Client: My target is GMP synthase from a Cloacimonadota bacterium, possibly just one domain of it, and my binder is a 64-residue minibinder.

Target sequence: MLTDEFDWLELLGEWLRYFAKKHVPILGICFGHQIIAHAWGGKVLDNPNGIEVGTKQIDFRKEVKNDQLLKEYYPVINAQVSHVQSVITLPEDTIVLASSKQEPYQAFRIGENIWGLQFHPEFNADIIKKLIVSKDKKYPGKIDVDRLLAEVKETPESYSILRKFGEIVTSNS

Starting binder: MKAFILDDNDDDVLPQLFDDKGKLLFQVIFDLDGNVKEVYEDDDDDELDDVVKKFLKTLREVLK

A model of the two together, with the target as the first chain:
């Protein structure tokens, strides 16, 4: 009964805004990217371009050259991706940093230190292979499993984003 | 300066707070339906303020 009244997404939004007011660096990954956008007034719906899963090319915009977290990744990396929903409308004053063919808002920043990544820097090739198979089971007929599996590769540049975020946090203390 | 990461492992959502040395101060695990699966709080850290501690206590009461 208490869980039926509990809006965990609103709680997460309250936490995000609380830490933002304290100037705490924030990184949202995948669903976290979507929750950040929602917490600042954006809109999240099913991806109109369909399910995006697998190893995908992430194209960085020139604006990324001024971004303390992501500037080194211009112009392009590969990353592991797994999402069904997408941010359709970004909050006002959001800086778009990267896109993929199926997702125009793969990376964004709000202010100086709130980042959202729709892709998964923490995933490796083995994890995404399992997720491709899992997504096919959950959404039969929606993805070409054999093609996606054949395209999987390691993504060490994407993984390094986590270390870079840690460096920003420790160097600013 | 602390850091807040809102992570996702495809099946769960993990809000996490770290101190400036990379030590995990708290973590919550939600499933995608919003059920609380775990609440972790570092028990020897006085860096968490009362607002955060109250939120974590509320989540523990929901955890069954």
């Amino acid at each position: 009964m208490l869980t039926d009244e509990f809006d965990w997404l609103e709680l997460l939004g309250e936490w995000l805004r609380y830490f933002a007011k304290k100037h705490v660096p924030i990184l949202g990954i995948c669903f976290g990217h979507q929750i950040i956008a929602h917490a600042w007034g954006g809109k999240v719906l099913d991806n109109p371009n369909g399910i995006e899963v697998g190893t995908k090319q992430i194209d960085f915009r020139k604006e990324v050259k001024n971004d303390q977290l992501l500037k080194e990744y211009y112009p392009v990396i590969n990353a592991q991706v797994s999402h069904v929903q997408s941010v359709i409308t970004l909050p006002e004053d959001t800086i778009v940093l990267a896109s993929s063919k199926q997702e125009p808002y793969q990376a964004f920043r709000i202010g100086e230190n709130i980042w959202g990544l729709q892709f998964h820097p923490e995933f490796n090739a083995d994890i995404i292979k399992k997720l491709i198979v899992s997504k096919d089971k959950k959404y039969p007929g929606k993805i070409d499993v054999d093609r996606l599996l054949a395209e999987v590769k390691e993504t060490p540049e994407s993984y390094s984003i986590l270390r870079k975020f840690g460096e920003i946090v420790t160097s600013n203390s | 300066m602390k850091a807040f990461i809102l992570d996702d492992n495809d099946d769960d959502v993990l809000p996490q707070l770290f101190d400036d040395k990379g030590k995990l101060l708290f973590q919550v695990i939600f499933d995608l339906d919003g059920n609380v699966k775990e609440v972790y709080e570092d028990d020897d850290d006085d860096e968490l303020d009362d607002v955060v501690k109250k939120f974590l206590k509320t989540l523990r009461e929901v955890l069954k």

What is the site like?

Consultant: It is largely hydrophobic. The binder's first strand pairs with the target backbone at P25, L27 and I29, while its other strands and helix cover a target helix bearing W15, Y18 and F19. All structures and binding outcomes here are computed, not measured.

Client: What about D8->E with G34->F? Binder D8, in the first strand, touches target C30 and F31 and hydrogen-bonds to the F31 backbone. Loop residue G34 grazes target F6 and W8.

Consultant: This variant is predicted to weaken binding relative to the baseline, meaning the best design so far. No reliable pose emerges, and neither edit can be singled out.

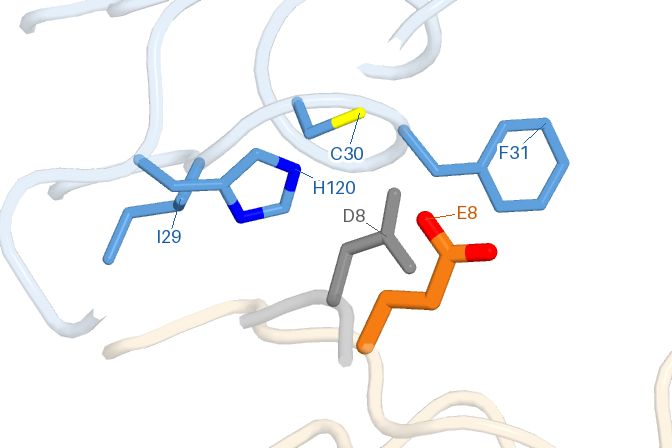
Binder D8->E near target C30 and F31, with the old side chain gray, the new one orange and target residues blue. Dashes in these pictures mark polar contacts in a single prediction; only those that persist from model to model count as bonds in the text.

Client: And D7->E? That first-strand aspartate sits near the like charge of target E122.

Consultant: Predicted binding is essentially unchanged, so the baseline stays. The longer glutamate reaches target I29 but remains near E122, so any repulsion probably persists.

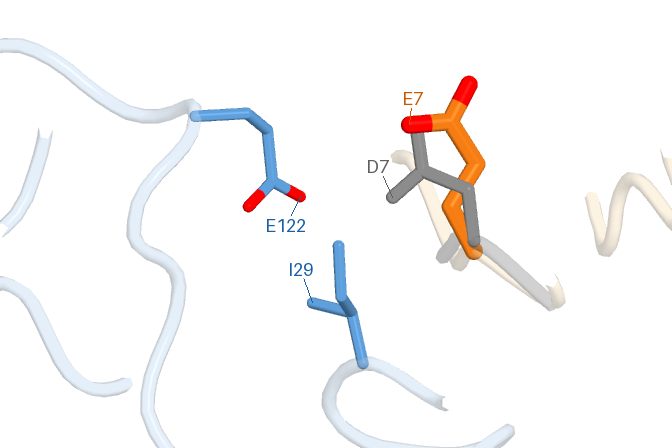
Binder D7->E beside target I29 and E122.

Client: What does G34->N do, where the loop skims target F6 and W8?

Consultant: It is predicted to weaken binding, and the binder cannot be placed with confidence. Both replacements of this glycine share that result, so the loop may need its small size or backbone freedom.

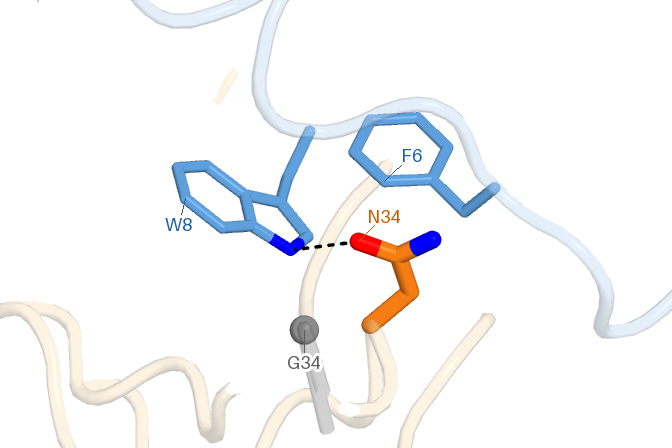
Binder G34->N near target F6 and W8.

Client: How about A3->L? This first-strand alanine rests against target F165 and V169.

Consultant: The edit is predicted to strengthen binding and enters the baseline. The pose shifts: binder L3 meets target F19 and I26 and pairs with the backbone of P25 and L27, formerly the role of binder F4. The strand apparently slides by one residue, perhaps because leucine fits that hydrophobic spot well.

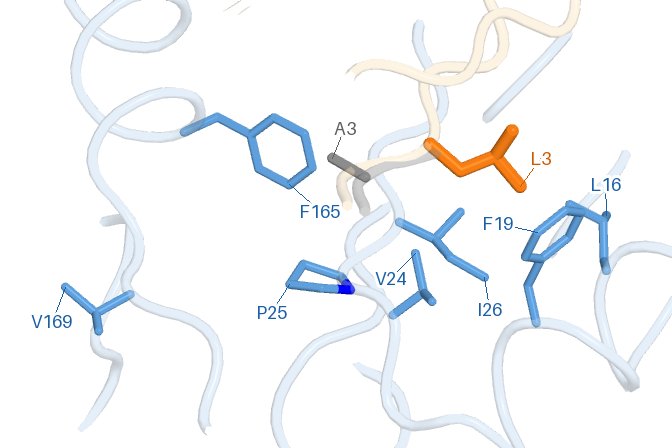
Binder A3->L among target F19, I26, F165 and V169.

Client: And N9->Y, at a loop position with no lasting target contact?

Consultant: That is predicted to weaken binding. Tyrosine finds no steady partner either, and binder D10 loses its salt bridge to target K135, though that need not be the cause.

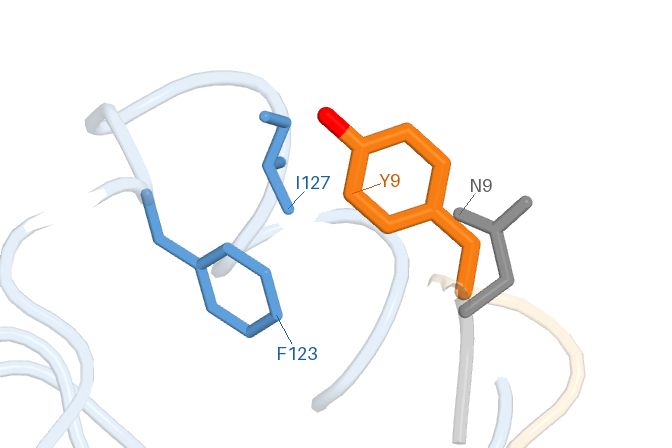
Binder N9->Y near target F123 and I127.

Client: Take K2->R with F55->W. First-strand K2 touches target P25, F165, G166 and I168, while F55, in the binder's helix, touches target L11 and W15.

Consultant: Together they are predicted to strengthen binding greatly, and both carry forward. Arginine keeps lysine's hydrogen bonds to the target backbone at G166 and I168, and tryptophan lies against target E14, W15 and Y18. Its broader ring plausibly covers that helix better, but the two contributions are not separated.

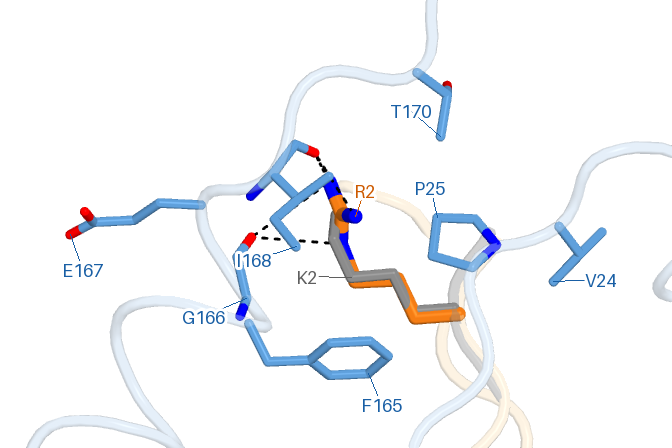
Binder K2->R beside target F165, G166 and I168.

Client: What of F4->L with D7->E? In this pose, binder F4 contacts target L27 and F165, and D7 contacts target C30 and F31, still near E122.

Consultant: The pair is predicted to strengthen binding and joins the baseline. Leucine sits on target L27 and I29, and glutamate hydrogen-bonds to the target F31 backbone. D7->E alone is neutral in the starting pose, so the gain may come from leucine, from glutamate's reach in the shifted strand, or both.

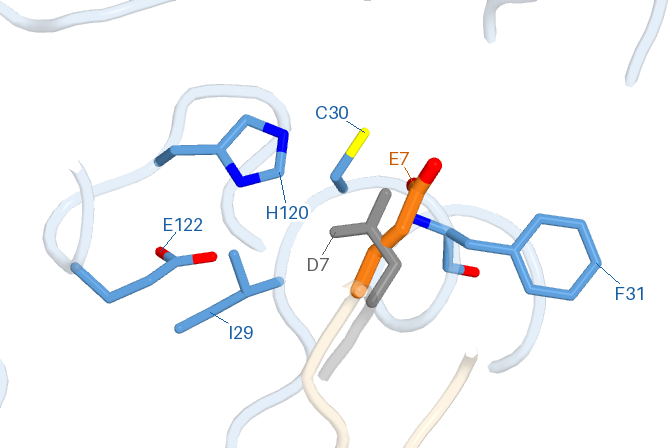
Binder D7->E near target C30, F31 and E122.

Client: Consider I5->S with L56->F. Binder I5 touches target L16 and G32 and pairs with the backbone of L27 and I29. Helix residue L56 only brushes target W15.

Consultant: This is predicted to weaken binding sharply, leaving no trustworthy pose. Serine may strip hydrophobic support from the paired strand, though the bulkier phenylalanine could also interfere.

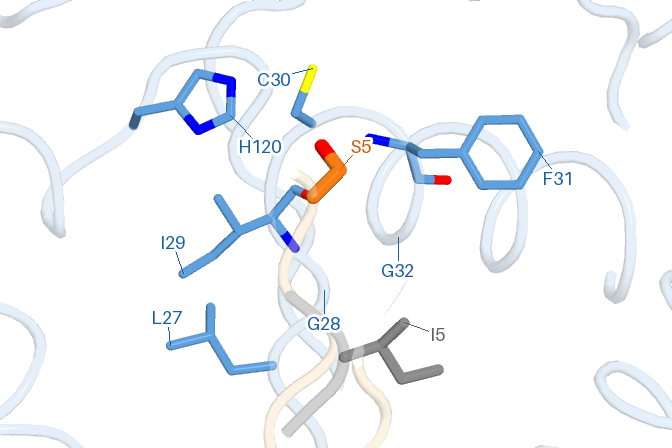
Binder I5->S, laid onto the baseline's pose, near target L27, I29 and G32.

Client: What about I5->W, E7->L and L32->M? Binder I5 lies on target L16 and G32, E7 bonds to the target F31 backbone, and loop residue L32 grazes target W8.

Consultant: They are predicted to weaken binding. Tryptophan adds target L12 and I35, and methionine reaches target F31, but leucine cannot make glutamate's hydrogen bond, and binder L3 leaves target F19. The added bulk may disturb the existing fit.

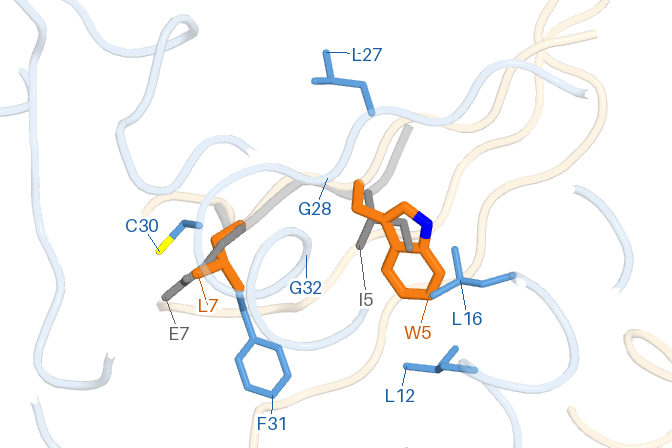
Binder I5->W and E7->L among target L12, L16, C30 and F31.

Client: And M1->Y, L4->Y and L6->Y? At the binder's start, M1 touches target V24, L4 target L27 and I29, and L6 target I29.

Consultant: These are predicted to weaken binding considerably. Binder Y1 adds target F19, but Y4 and Y6 both lose target I29, and binder E7 loses target C30. The rings may be too large for this stretch.

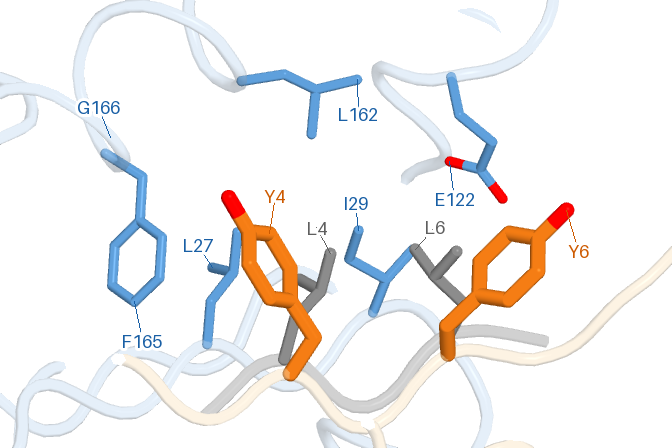
Binder L4->Y and L6->Y near target L27, I29, E122 and F165.

Client: What does W55->H do alone, given that tryptophan covers target E14, W15 and Y18?

Consultant: By itself it is predicted to weaken binding greatly. Histidine touches target L11 and W15 and hydrogen-bonds to W15, yet gives up E14 and Y18. Binder D49 also loses its salt bridge to target K22. Broad aromatic coverage seems worth more here than a hydrogen bond.

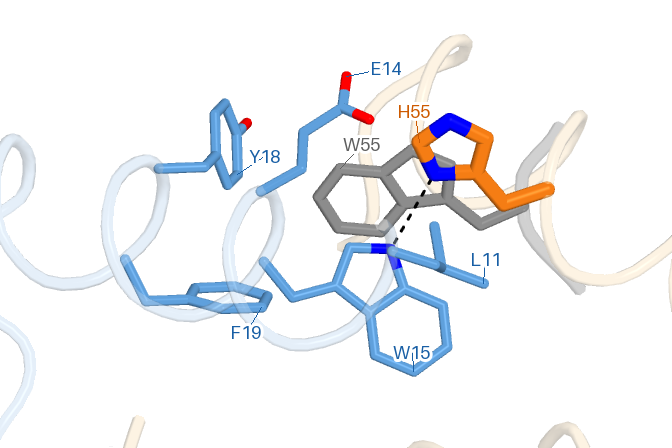
Binder W55->H against target L11, E14, W15 and Y18.

Client: How about E7->L, P15->F and F30->E, one in each binder strand? E7 contacts target C30 and F31, P15 target L12 and W15, and F30 target W8 and L12.

Consultant: The variant is predicted to weaken binding severely. Of those target partners, leucine keeps only F31, without the hydrogen bond, phenylalanine only L12, and glutamate only W8. A charge on this hydrophobic patch is probably costly, although all three edits shed contacts.

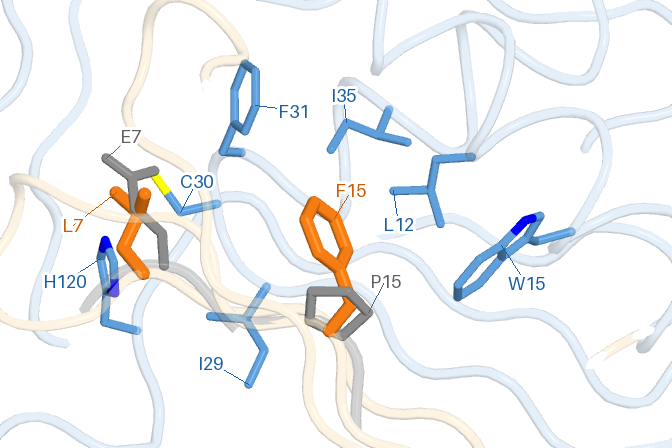
Binder E7->L and P15->F near target L12, W15, C30 and F31.

Client: And L3->Y, V13->L and W55->I? Binder L3 sits on target F19 and I26, second-strand V13 on target W8 and F31, and W55 on target E14, W15 and Y18.

Consultant: This set is predicted to weaken binding by a wide margin. The pose shifts, with tyrosine on target P25, F165 and V169, much like the starting alanine. Leucine adds target I35, while isoleucine retains only target W15. Both the displaced strand and the missing indole ring may matter.

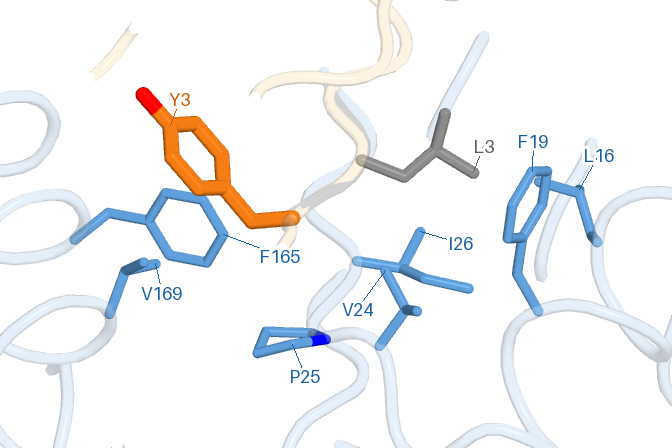
Binder L3->Y among target F19, P25, I26 and F165.

Client: What about L6->R, D12->N and L63->K? Binder L6 touches target I29, while second-strand D12 and C-terminal L63 have no steady target partner.

Consultant: The trio is predicted to strengthen binding and becomes part of the baseline. Arginine still touches target I29, the other two stay unengaged, and binder D10 loses its links to target S82 and K135. The contacts do not explain the gain.

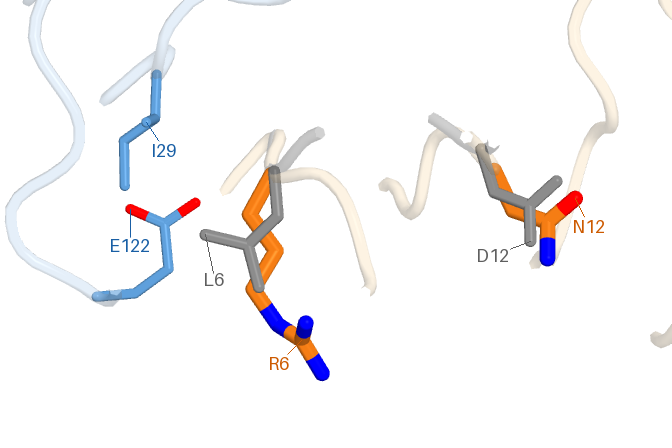
Binder L6->R and D12->N, with target I29 and E122.

Client: Take P15->V with D49->M. Binder P15 rests on target L12 and W15. Loop residue D49 hydrogen-bonds to target Y18 and forms a salt bridge with target K22.

Consultant: These edits are predicted to weaken binding. Valine keeps proline's partners, whereas methionine holds nothing steadily. Losing the aspartate's polar links is a likely cause, though binder E7 also drops its hydrogen bond.

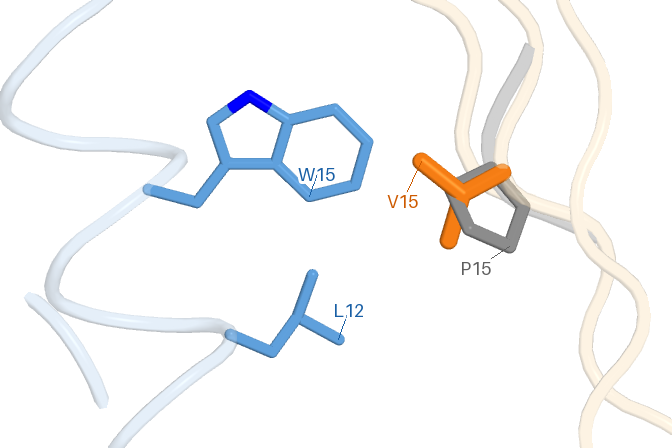
Binder P15->V beside target L12 and W15.

Client: What happens with the reversal R2->K, where arginine touches target F165 and G166?

Consultant: Binding is predicted to stay about level, so the baseline keeps arginine. Lysine adds target P25 and hydrogen bonds to the G166 and I168 backbone without evident benefit. This suggests that F55->W supplies most of the gain from its pairing with K2->R.

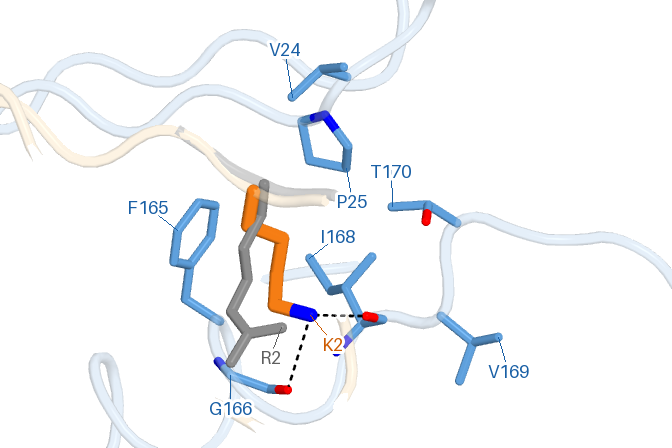
Binder R2->K near target P25, F165, G166 and I168.

Client: And L3->S with D49->S? The leucine contacts target F19 and I26, and the aspartate holds target Y18 and K22.

Consultant: They are predicted to weaken binding markedly. Binder S3 keeps the backbone pairing and hydrogen-bonds to target W15 but loses the hydrophobic contacts, while S49 has no stable partner. Serine seems too small for either job.

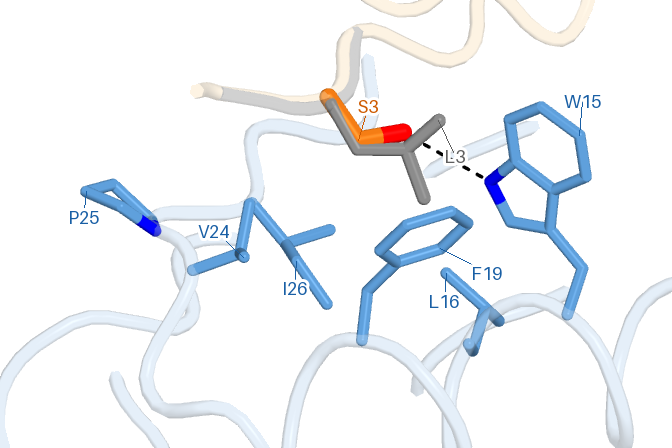
Binder L3->S among target W15, F19 and I26.

Client: How about D31->N, V51->I and L56->E? Binder loop residue D31 skims target W8. In the helix, V51 rests on target Y18 and L56 brushes target W15.

Consultant: The combination is predicted to weaken binding greatly. Asparagine and glutamate make no lasting contact, isoleucine only grazes target W15 and Y18, and binder F26, V28 and W55 lose target F19, W15 and Y18, respectively. A charge beside this aromatic cluster may loosen it, but no edit is isolated.

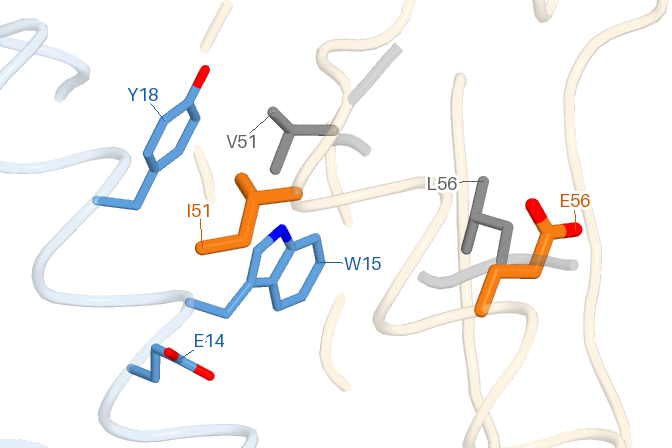
Binder V51->I and L56->E near target E14, W15 and Y18.

Client: Which design is best overall?

Consultant: The one carrying K2->R, A3->L, F4->L, L6->R, D7->E, D12->N, F55->W and L63->K. Its modelled interface is confident, and it is predicted to bind far more strongly than the start.

Final binder: MRLLIREDNDDNVLPQLFDDKGKLLFQVIFDLDGNVKEVYEDDDDDELDDVVKKWLKTLREVKK

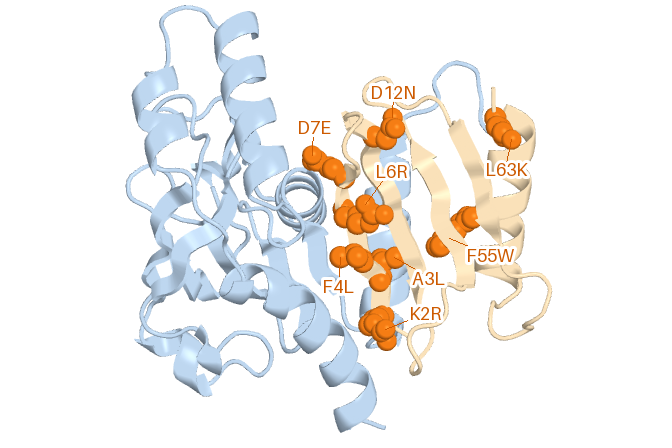
The final complex, with the target pale blue, the binder pale orange and side chains that differ from the start as orange spheres.

Client: So what does this target want from a binder?

Consultant: The predictions favor a strand paired with the target backbone at P25, L27 and I29, carrying medium-sized aliphatic side chains at binder positions 3, 4 and 5. Glutamate at position 7 reaches the target F31 backbone, and either lysine or arginine serves at position 2.

Over target W15, Y18 and F19, they favor tryptophan at binder position 55, hydrophobic neighbors such as P15, F26, V28 and V51, and aspartate at 49 to engage target Y18 and K22.

They disfavor replacing binder G34, shrinking W55 or putting tyrosine at position 9. With less certainty, because those edits come in groups, they also disfavor serine or large aromatics in the paired strand, and acidic side chains at binder positions 30 and 56.